Interviewer: The target is phosphoglycerate mutase from Cyanobacterium: MWIVRHGNRHDFVYPEWFNYAEKKYDPPLSEDGIIQAKAVAKRLEKEPIKHIFCSPFLRAIETAYPIAIALNLPIKIESGLGEWHNNDWMETKPLTQYPDNLEKKYLDVINLDYQPQIYPPYPETLEEIYQRTAQTTKILTNYHNPLIVGHSVAIQGMIKALLENEYQPITIPLCSLSKLRYIDDKWQWELKADTSHLSHLPPPIIAH

The starting antibody Fv, with heavy (H:) and light (L:) chains each numbered sequentially, is: VH: EVQLVESGGGLIQPGGSLRLSCAASGLTINTYAMSWVRQAPGKGLEWVSVIKASGITKYADSVKGRFTISRDNSKNTLYLQMNSLRAEDTAVYYCARVDGSVLSWGQGTLVTVSS VL: DIQMTQSPSSLSASVGDRVTITCQASQDIVDLLNWYQQKPGKAPKLLIYDASTLQTGVPSRFSGSGSGTDFTFTISSLQPEDIATYYCQQGPSLPFTFGQGTRLEIK

Modelled complex:
């Protein structure tokens, strides 16, 4: 299983975007975020990935897009991979551009016959996101060689579900790549939140 | 680009009232949660109050019933109305924007409560 | 509210020393912990966010690690300009609460 966190966000580079955004909790990638997504796509182009699953949030779809093109695979949108419905960060249930307002180029690579299996509640506690990502992980591990594109807290919950008693929390940088393999009746690390594909790029622009 | 500028601090007697202002530029104040955080001389940071974008407010137990957080969206300004001031309210008061998991701070305004 | 416990409350070290400060959350906060530096008379300055990510312009001698409930802040080689008080802050839940601070001095 390959796991990618989305690239840098437009609203991290231009915080004023929040003042005029229609979908204020669904920012697109920033320009440097798009470059990060292309870098991870290049890294993944020769991997034996057979399925791409992606969060419905625009930043995740935009990260998955160059990967889907490089691998010649459709994207399956799984709502169980969505961002943590934290009501202190997002005071209303987040609305996404997908499906009704998403650009045609992205819709053209999405497998619209795939139906999401897990629908996160709003709001969610930390325990609730861990629970829904565990359920999502259980479903997605039935696929051969899947790639997951998601968000840091949701990915942490997936890693927790895979590793079980061997789980130790890790930091998950923007556009990092993780890989876990099922060996000897358990999931094990092969690659742990690696960013080496980004080492030739400037640090992400984040305006705090 | 984004700036938070506090004003209205000063010297006041116990039992007095003071209103702090935080003028915001480069952001629309009612689209964020906004917070007041204080620091007594030589002490740590203490959360005082928050107003969510929805308008929901919360207060630290030490200030409940005495302090009121509010905003004027037409002036893009956050306020802290402080009533029944006590010596232990002496502090630098910071205005902060809640930006995801982090705080973005102003430079602070000093409130001294002394007889 | 999430309580943050920071240790030590004060620390004295020599220039060039490795300095370590710890922070413990009362509940799981994933990697959503921030570190601030405050110099006398100044507002707090963000150094590290989400446990380990350096803010733009922060020297590489500063680092952070941890996830869950236990977090560490490190200065690999202490410099004279690092005299300050350091605070951790939890990020998952309003109100954002702070550790009590660690006052760092040079011997």
């Amino acid at each position: 299983m390959w796991i990618v966190r989305h690239g840098n966000r437009h609203d991290f580079v231009y915080p004023e975007w929040f003042n005029y955004a229609e979908k204020k909790y669904d920012p697109p990638l920033s320009e440097d975020g798009i470059i990060q997504a292309k870098a991870v796509a290049k890294r993944l182009e020769k991997e034996p990935i057979k399925h791409i699953f992606c969060s419905p949030f625009l930043r995740a779809i935009e990260t998955a897009y160059p990967i889907a093109i490089a691998l010649n695979l459709p994207i399956k949108i799984e709502s169980g991979l969505g961002e943590w419905h934290n009501n202190d960060w997002m005071e209303t249930k987040p609305l996404t551009q997908y499906p009704d307002n998403l650009e045609k180029k992205y819709l053209d690579v999405i497998n619209l016959d795939y139906q999401p299996q897990i629908y996160p509640p709003y709001p969610e506690t930390l325990e609730e996101i861990y629970q829904r990502t565990a359920q999502t992980t259980k479903i997605l591990t039935n696929y051969h060689n899947p790639l997951i594109v998601g968000h840091s807290v949701a990915i942490q919950g997936m890693i927790k579900a895979l590793l079980e008693n061997e789980y130790q929390p890790i930091t998950i940088p923007l556009c990092s790549l993780s890989k876990l393999r099922y060996i000897d009746d358990k999931w094990q690390w092969e690659l742990k939140a690696d960013t080496s594909h980004l080492s030739h790029l400037p640090p992400p622009i984040i305006a705090h | 680009e984004v700036q938070l500028v506090e004003s209205g601090g000063g010297l006041i007697q116990p039992g007095g009232s003071l209103r702090l202002s935080c003028a915001a530029s480069g952001l629309t104040i009612n689209t964020y949660a906004m917070s007041w955080v204080r620091q007594a001389p030589g002490k740590g940071l203490e959360w005082v109050s928050v107003i969510k974008a929805s308008g929901i407010t919360k207060y630290a137990d030490s200030v409940k019933g005495r302090f009121t957080i509010s905003r004027d969206n037409s002036k893009n300004t956050l306020y802290l109305q402080m009533n029944s001031l006590r010596a232990e309210d002496t502090a630098v008061y910071y205005c902060a924007r809640v930006d995801g998991s982090v705080l973005s701070w102003g430079q602070g305004t000093l409130v001294t409560v002394s007889s | 509210d999430i309580q943050m416990t920071q240790s030590p409350s004060s620390l004295s070290a020599s220039v060039g020393d490795r300095v370590t400060i710890t922070c413990q959350a009362s509940q799981d906060i994933v990697d959503l912990l921030n570190w601030y530096q405050q110099k006398p008379g100044k507002a707090p300055k963000l150094l590290i966010y989400d446990a380990s990510t350096l803010q733009t312009g922060v020297p590489s001698r500063f680092s952070g690690s941890g996830s869950g409930t236990d977090f560490t802040f490190t200065i690999s080689s202490l410099q004279p300009e690092d005299i300050a008080t350091y605070y951790c802050q939890q990020g998952p839940s309003l109100p954002f609460t702070f550790g009590q601070g660690t006052r760092l001095e040079i011997k």

Designer: All structures and binding effects here are predicted, not measured.

Interviewer: What do H:Ser54Tyr and H:Val102Tyr do?

Designer: The pair is computed to be strongly unfavorable, so the start remains the running best. H:Ser54 hydrogen-bonds to target Glu91, and H:Val102 rests against target His208. With the tyrosines, the antibody docks differently: H:Tyr54 meets target His144, Tyr182 and Trp187, and H:Tyr102 meets target Gln117. One or both rings may be too bulky for the original pose.

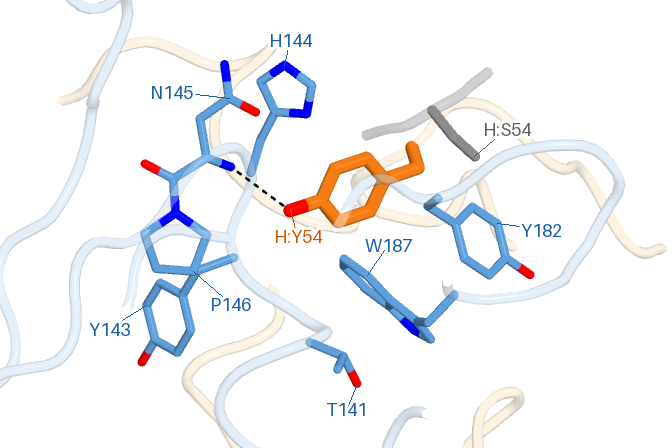
H:Ser54Tyr near target His144, Tyr182 and Trp187, with the old binder laid onto the new pose (old side chain gray, new orange, target blue). Only one of the repeated predictions is pictured each time, with dashes for its possible hydrogen bonds; some don't hold up in repeat predictions, and the text doesn't count them.

Interviewer: What about H:Lys52Tyr, H:Gly100Leu and L:Val30Asn?

Designer: This candidate is also computed to be strongly unfavorable and is dropped. It has no reliable pose, so only the old contacts offer clues. H:Lys52 forms a salt bridge with target Asp88, which tyrosine cannot, and polar asparagine may poorly replace L:Val30 against target Leu126, Val153 and Gln156. H:Gly100 only grazes target Trp89.

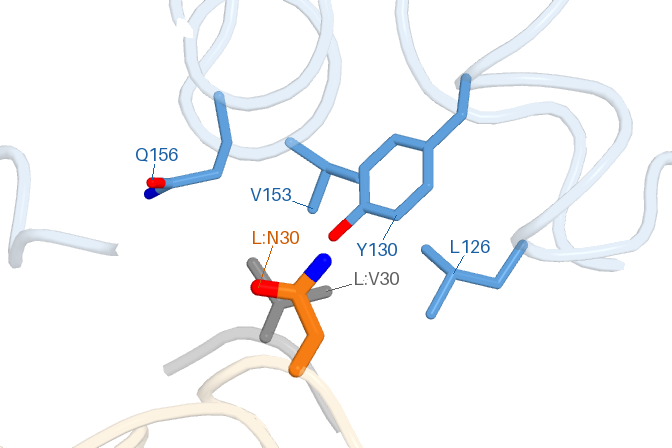
L:Val30Asn laid onto the earlier pose, beside target Leu126, Tyr130, Val153 and Gln156.

Interviewer: How does L:Ser52Gly fare?

Designer: It is computed to be favorable and becomes the running best. Either residue only brushes target Thr171, so local contacts don't explain the gain. Elsewhere, L:Gln55 gains a hydrogen bond to the backbone of target His208, while H:Tyr32 loses one to that of target Pro15.

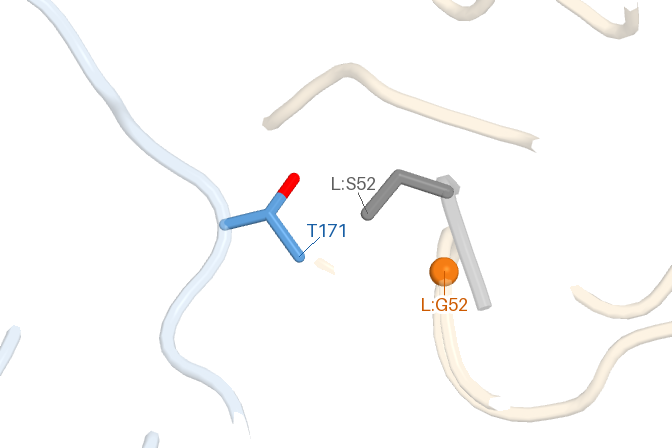
L:Ser52Gly beside target Thr171.

Interviewer: Now take H:Tyr32Gly, H:Gly100Leu and L:Pro92Tyr.

Designer: Together they are computed to be markedly unfavorable, and none is kept. H:Leu100 gains packing against target Arg9 and Trp89, and L:Tyr92 reaches target Leu126 while keeping proline's contacts with target Trp84 and Asn86. But removing the H:Tyr32 ring gives up target Phe18 and Asn19, and L:Asp28 loses target Tyr130. No single substitution can be blamed.

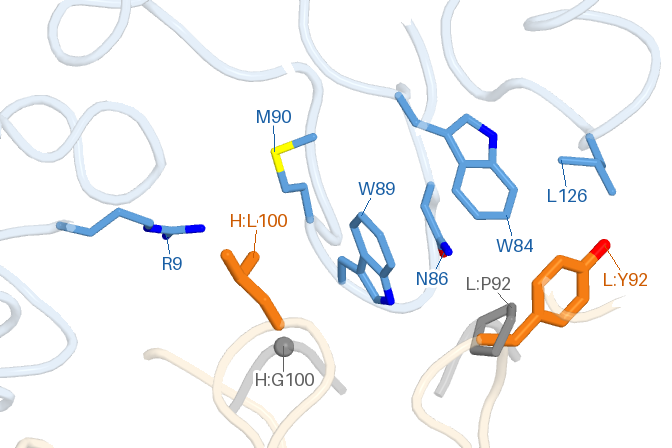
L:Pro92Tyr and H:Gly100Leu among target Arg9, Trp84, Asn86, Trp89 and Leu126.

Interviewer: What happens with H:Gly100Asp alone?

Designer: That is computed to be unfavorable, leaving the running best unchanged. Where glycine hardly reaches target Trp89, aspartate forms a salt bridge with target Arg9. Perhaps the bridge doesn't repay the cost of stripping water from a carboxylate in this setting.

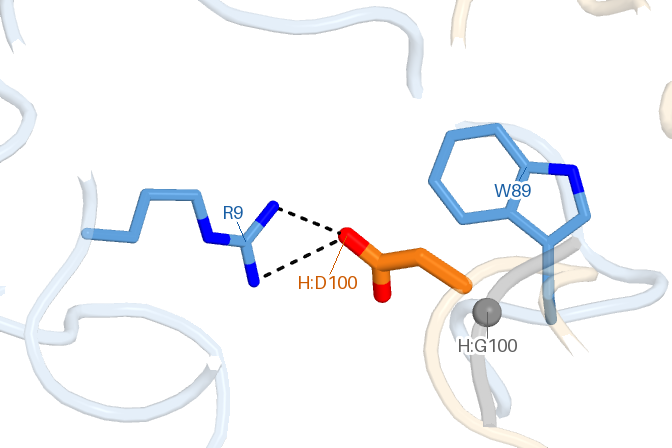
H:Gly100Asp near target Arg9 and Trp89.

Interviewer: And H:Asp99His together with H:Gly100Asp?

Designer: This combination is computed to be favorable, giving a new running best. H:Asp99 has no stable contact, whereas histidine hydrogen-bonds to target Asp11 and lies against it and target Phe18. H:Asp100 bridges to target Arg9 and now touches target Phe12. Only histidine separates this from the previous candidate, so it earns the credit in this context, plausibly by replacing a negative charge near target Asp11 with a hydrogen-bonding ring.

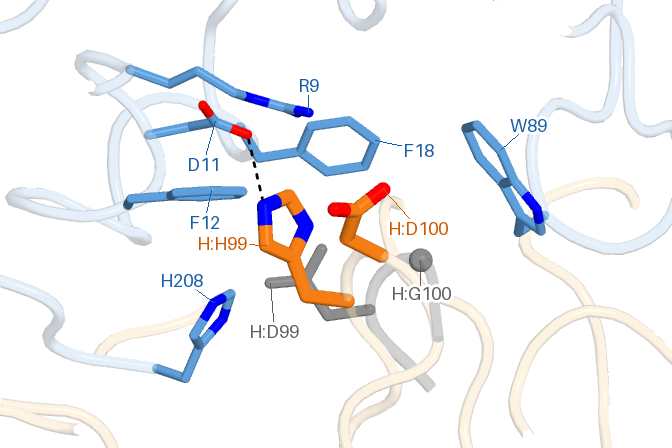
H:Asp99His and H:Gly100Asp with target Arg9, Asp11, Phe12 and Phe18.

Interviewer: What comes of L:Gly52Ser, L:Pro92Ala and L:Phe96Trp?

Designer: The trio is computed to be favorable and carries forward, restoring the original L:Ser52, which skims target Thr171, Ile172 and Pro173. L:Ala92 gives up proline's packing on target Trp84 but retains the backbone hydrogen bond to target Asn86. L:Trp96 just reaches target Asp88, where phenylalanine has no steady contact. These modest changes explain little, but heavy-chain shifts may contribute: H:His99 and H:Val102 settle against target Phe12, and H:Asp100 against target Trp89.

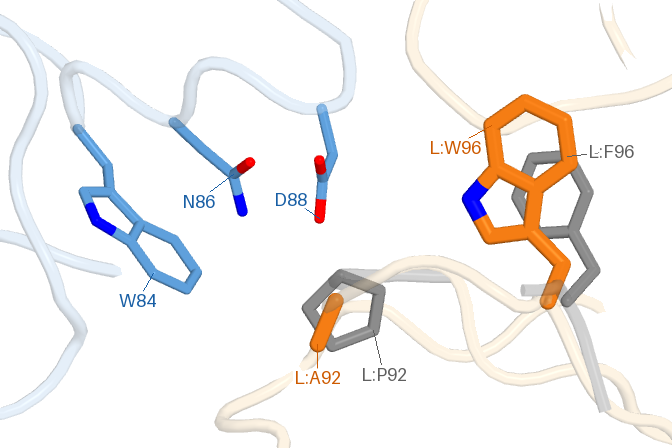
L:Pro92Ala and L:Phe96Trp near target Trp84, Asn86 and Asp88.

Interviewer: How about H:Asp100Trp with L:Tyr49Ile?

Designer: The effect is computed to be about neutral, so the running best stands. Tryptophan trades the salt bridge for packing against target Arg9, Tyr25, Trp89 and Met90, plus a hydrogen bond to target Asp11. L:Ile49 keeps target Phe12 and adds target Ile206 and His208. However, H:His99 and H:Val102 lose target Phe12, so gains and losses may cancel.

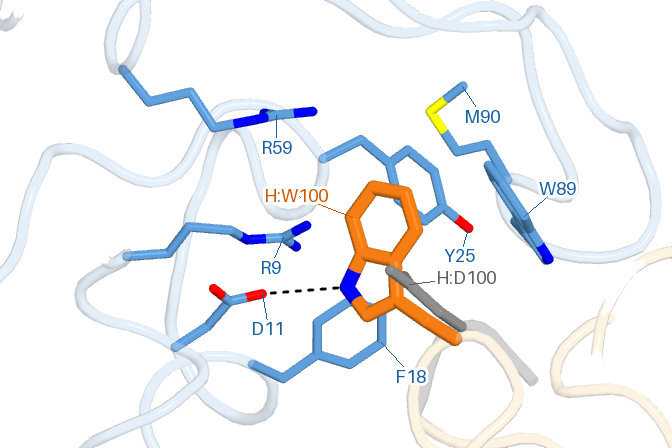
H:Asp100Trp among target Arg9, Asp11, Tyr25, Trp89 and Met90.

Interviewer: What do H:Gly26Phe, H:Ser54Arg and L:Ala92Thr bring?

Designer: They are computed to make little difference and are not adopted. H:Phe26 loses glycine's backbone hydrogen bond to target Asn19. H:Arg54 keeps the backbone bond to target Glu91 but swaps serine's side-chain bond for contact with target Thr92. L:Thr92 holds target Asn86 and regains target Trp84. Bonds made through the backbone can survive a change of side chain.

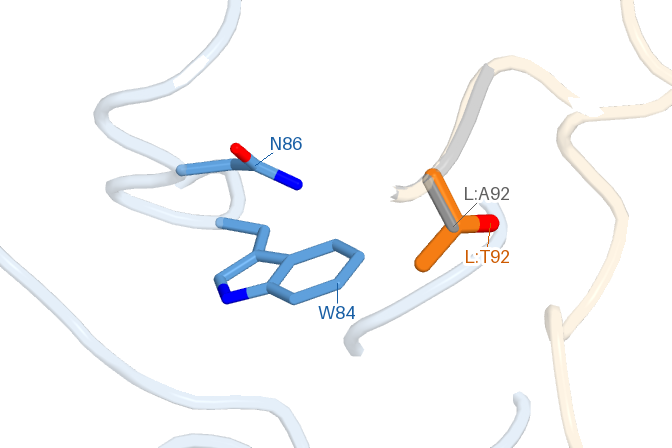
L:Ala92Thr beside target Trp84 and Asn86.

Interviewer: Consider H:Tyr32Ile and L:Ser52Ile.

Designer: This pair is computed to be roughly neutral too, and is set aside. H:Ile32 still meets target Phe18, but has no hydroxyl to bond with the backbone of target Pro15. L:Ile52 sits more fully against target Thr171 and Pro173, while its neighbor L:Thr53 loses target Leu174.

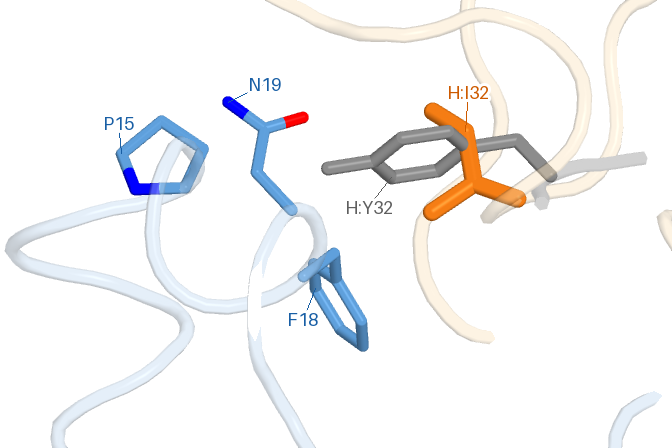
H:Tyr32Ile near target Pro15, Phe18 and Asn19.

Interviewer: What about H:His99Lys and L:Asp28Tyr?

Designer: The result is computed to be strongly unfavorable, and both are discarded. H:Lys99 makes a salt bridge with target Asp11, but brings its positive charge close to target Arg9 and loses histidine's contact with target Phe12. L:Tyr28 keeps packing on target Leu126 and Tyr130 and adds target Pro169, but loses aspartate's hydrogen bond to that tyrosine. Repulsion, the missing bond or both could be responsible.

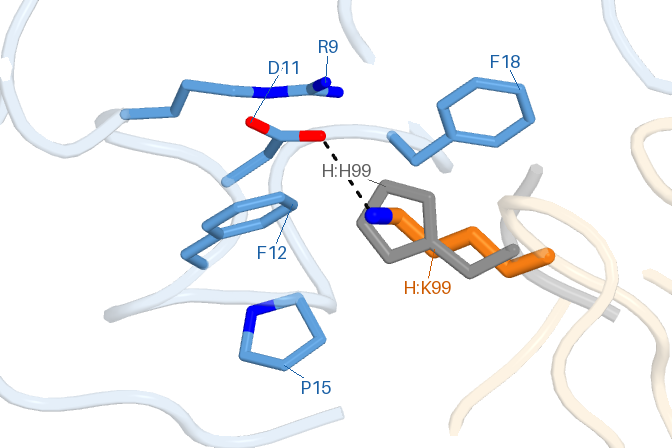
H:His99Lys among target Arg9, Asp11, Phe12 and Phe18.

Interviewer: How do H:Tyr32Gly, H:Asp100Leu and L:Leu32Pro fare?

Designer: They are computed to be essentially neutral, so the running best holds. H:Gly32 loses target Pro15 and most contact with target Phe18, and L:Pro32 keeps target Trp89 but loses target Trp84. H:Leu100 exchanges the salt bridge for packing against target Phe12, Tyr25 and Trp89. H:Gly32 and H:Leu100 also appear in the earlier candidate with L:Tyr92, which casts suspicion on that tyrosine, although the backgrounds differ.

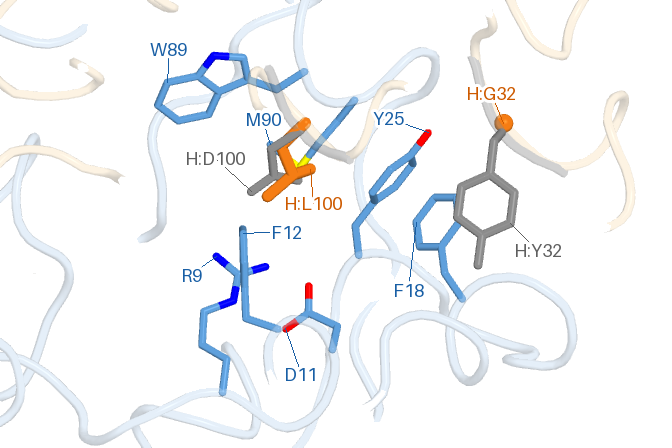
H:Asp100Leu and H:Tyr32Gly near target Arg9, Phe12, Phe18, Tyr25 and Trp89.

Interviewer: And H:Asp100Leu with H:Ser101Ile and L:Tyr49Phe?

Designer: Again the change is computed to be negligible, and nothing carries forward. This time H:Leu100 makes only glancing contacts. H:Ile101 rests on target Trp89 as serine does, and L:Phe49 keeps target Phe12 while adding target His208. The salt bridge to target Arg9 appears dispensable.

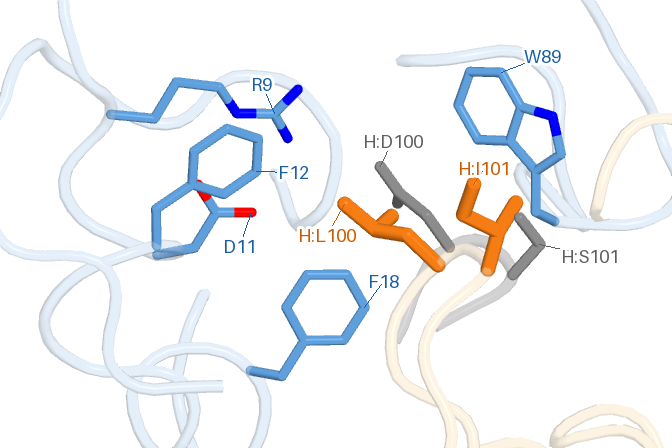
H:Asp100Leu and H:Ser101Ile near target Arg9, Phe12 and Trp89.

Interviewer: What do H:Arg97Tyr and L:Thr56Ile do?

Designer: Their effect is computed to be about neutral, and neither is retained. H:Tyr97, like arginine, only grazes target Pro15. L:Ile56 extends threonine's contact with target Ile206 to target Val13 and Pro204, but this extra hydrophobic packing brings the pair no evident gain.

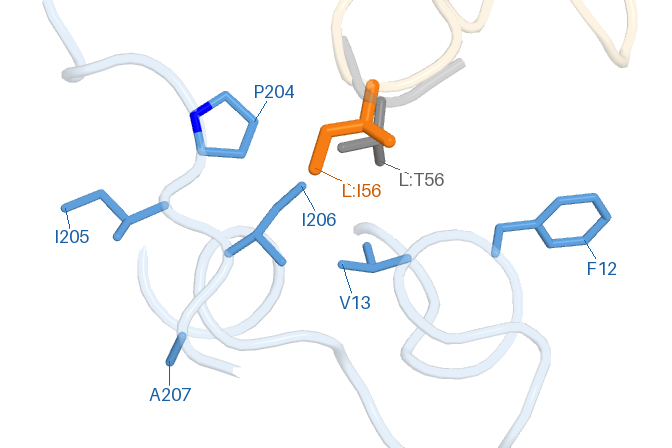
L:Thr56Ile beside target Val13, Pro204 and Ile206.

Interviewer: How about H:Val102Leu and L:Val30Leu?

Designer: These are computed to be strongly unfavorable, so both valines stay. H:Leu102 loses target Phe12 and merely brushes target Ile206. L:Leu30 keeps target Leu126, Val153 and Gln156 and adds target Trp84 and Tyr130, which may reflect crowding. Either site could need valine's compact shape.

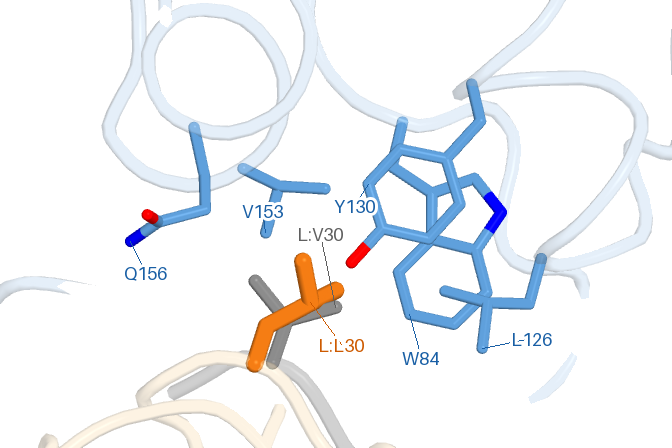
L:Val30Leu among target Trp84, Leu126, Tyr130, Val153 and Gln156.

Interviewer: Which design is best overall?

Designer: The one carrying H:Asp99His, H:Gly100Asp, L:Pro92Ala and L:Phe96Trp. It is computed to be far more favorable than the start, with a confidently predicted interface.

Its sequence is: VH: EVQLVESGGGLIQPGGSLRLSCAASGLTINTYAMSWVRQAPGKGLEWVSVIKASGITKYADSVKGRFTISRDNSKNTLYLQMNSLRAEDTAVYYCARVHDSVLSWGQGTLVTVSS VL: DIQMTQSPSSLSASVGDRVTITCQASQDIVDLLNWYQQKPGKAPKLLIYDASTLQTGVPSRFSGSGSGTDFTFTISSLQPEDIATYYCQQGASLPWTFGQGTRLEIK

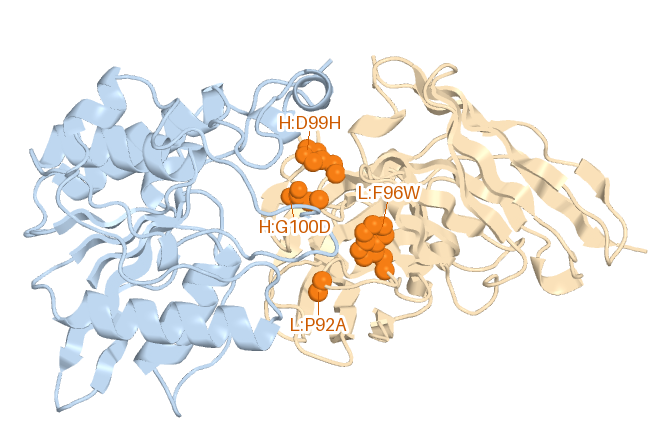
The final complex, with the target pale blue, the binder pale orange and side chains that differ from the start as orange spheres.

Interviewer: What does this target want from a binder?

Designer: The predictions favor H:His99 against target Asp11 and Phe12, a hydrogen-bonding ring where neighboring acidic and basic residues may penalize either charge. Beside it, H:Asp100 pairs with target Arg9, though candidates with leucine or tryptophan there do about as well.

They also favor compact hydrophobic residues at L:Val30, against target Leu126 and Val153, and at H:Val102, against target Phe12, along with L:Asp28 hydrogen-bonding to target Tyr130. Every candidate altering these fares much worse, though always with other substitutions. Backbone hydrogen bonds from H:Ala53, H:Ser54, L:Ala92 and L:Leu94 hold target Glu91, Asn86 and Asp88, and a modest side chain looks safest at L:92.

The predictions argue against adding H:Asp100 while H:Asp99 remains, against enlarging either valine, and against assuming that an extra salt bridge or more packing improves binding.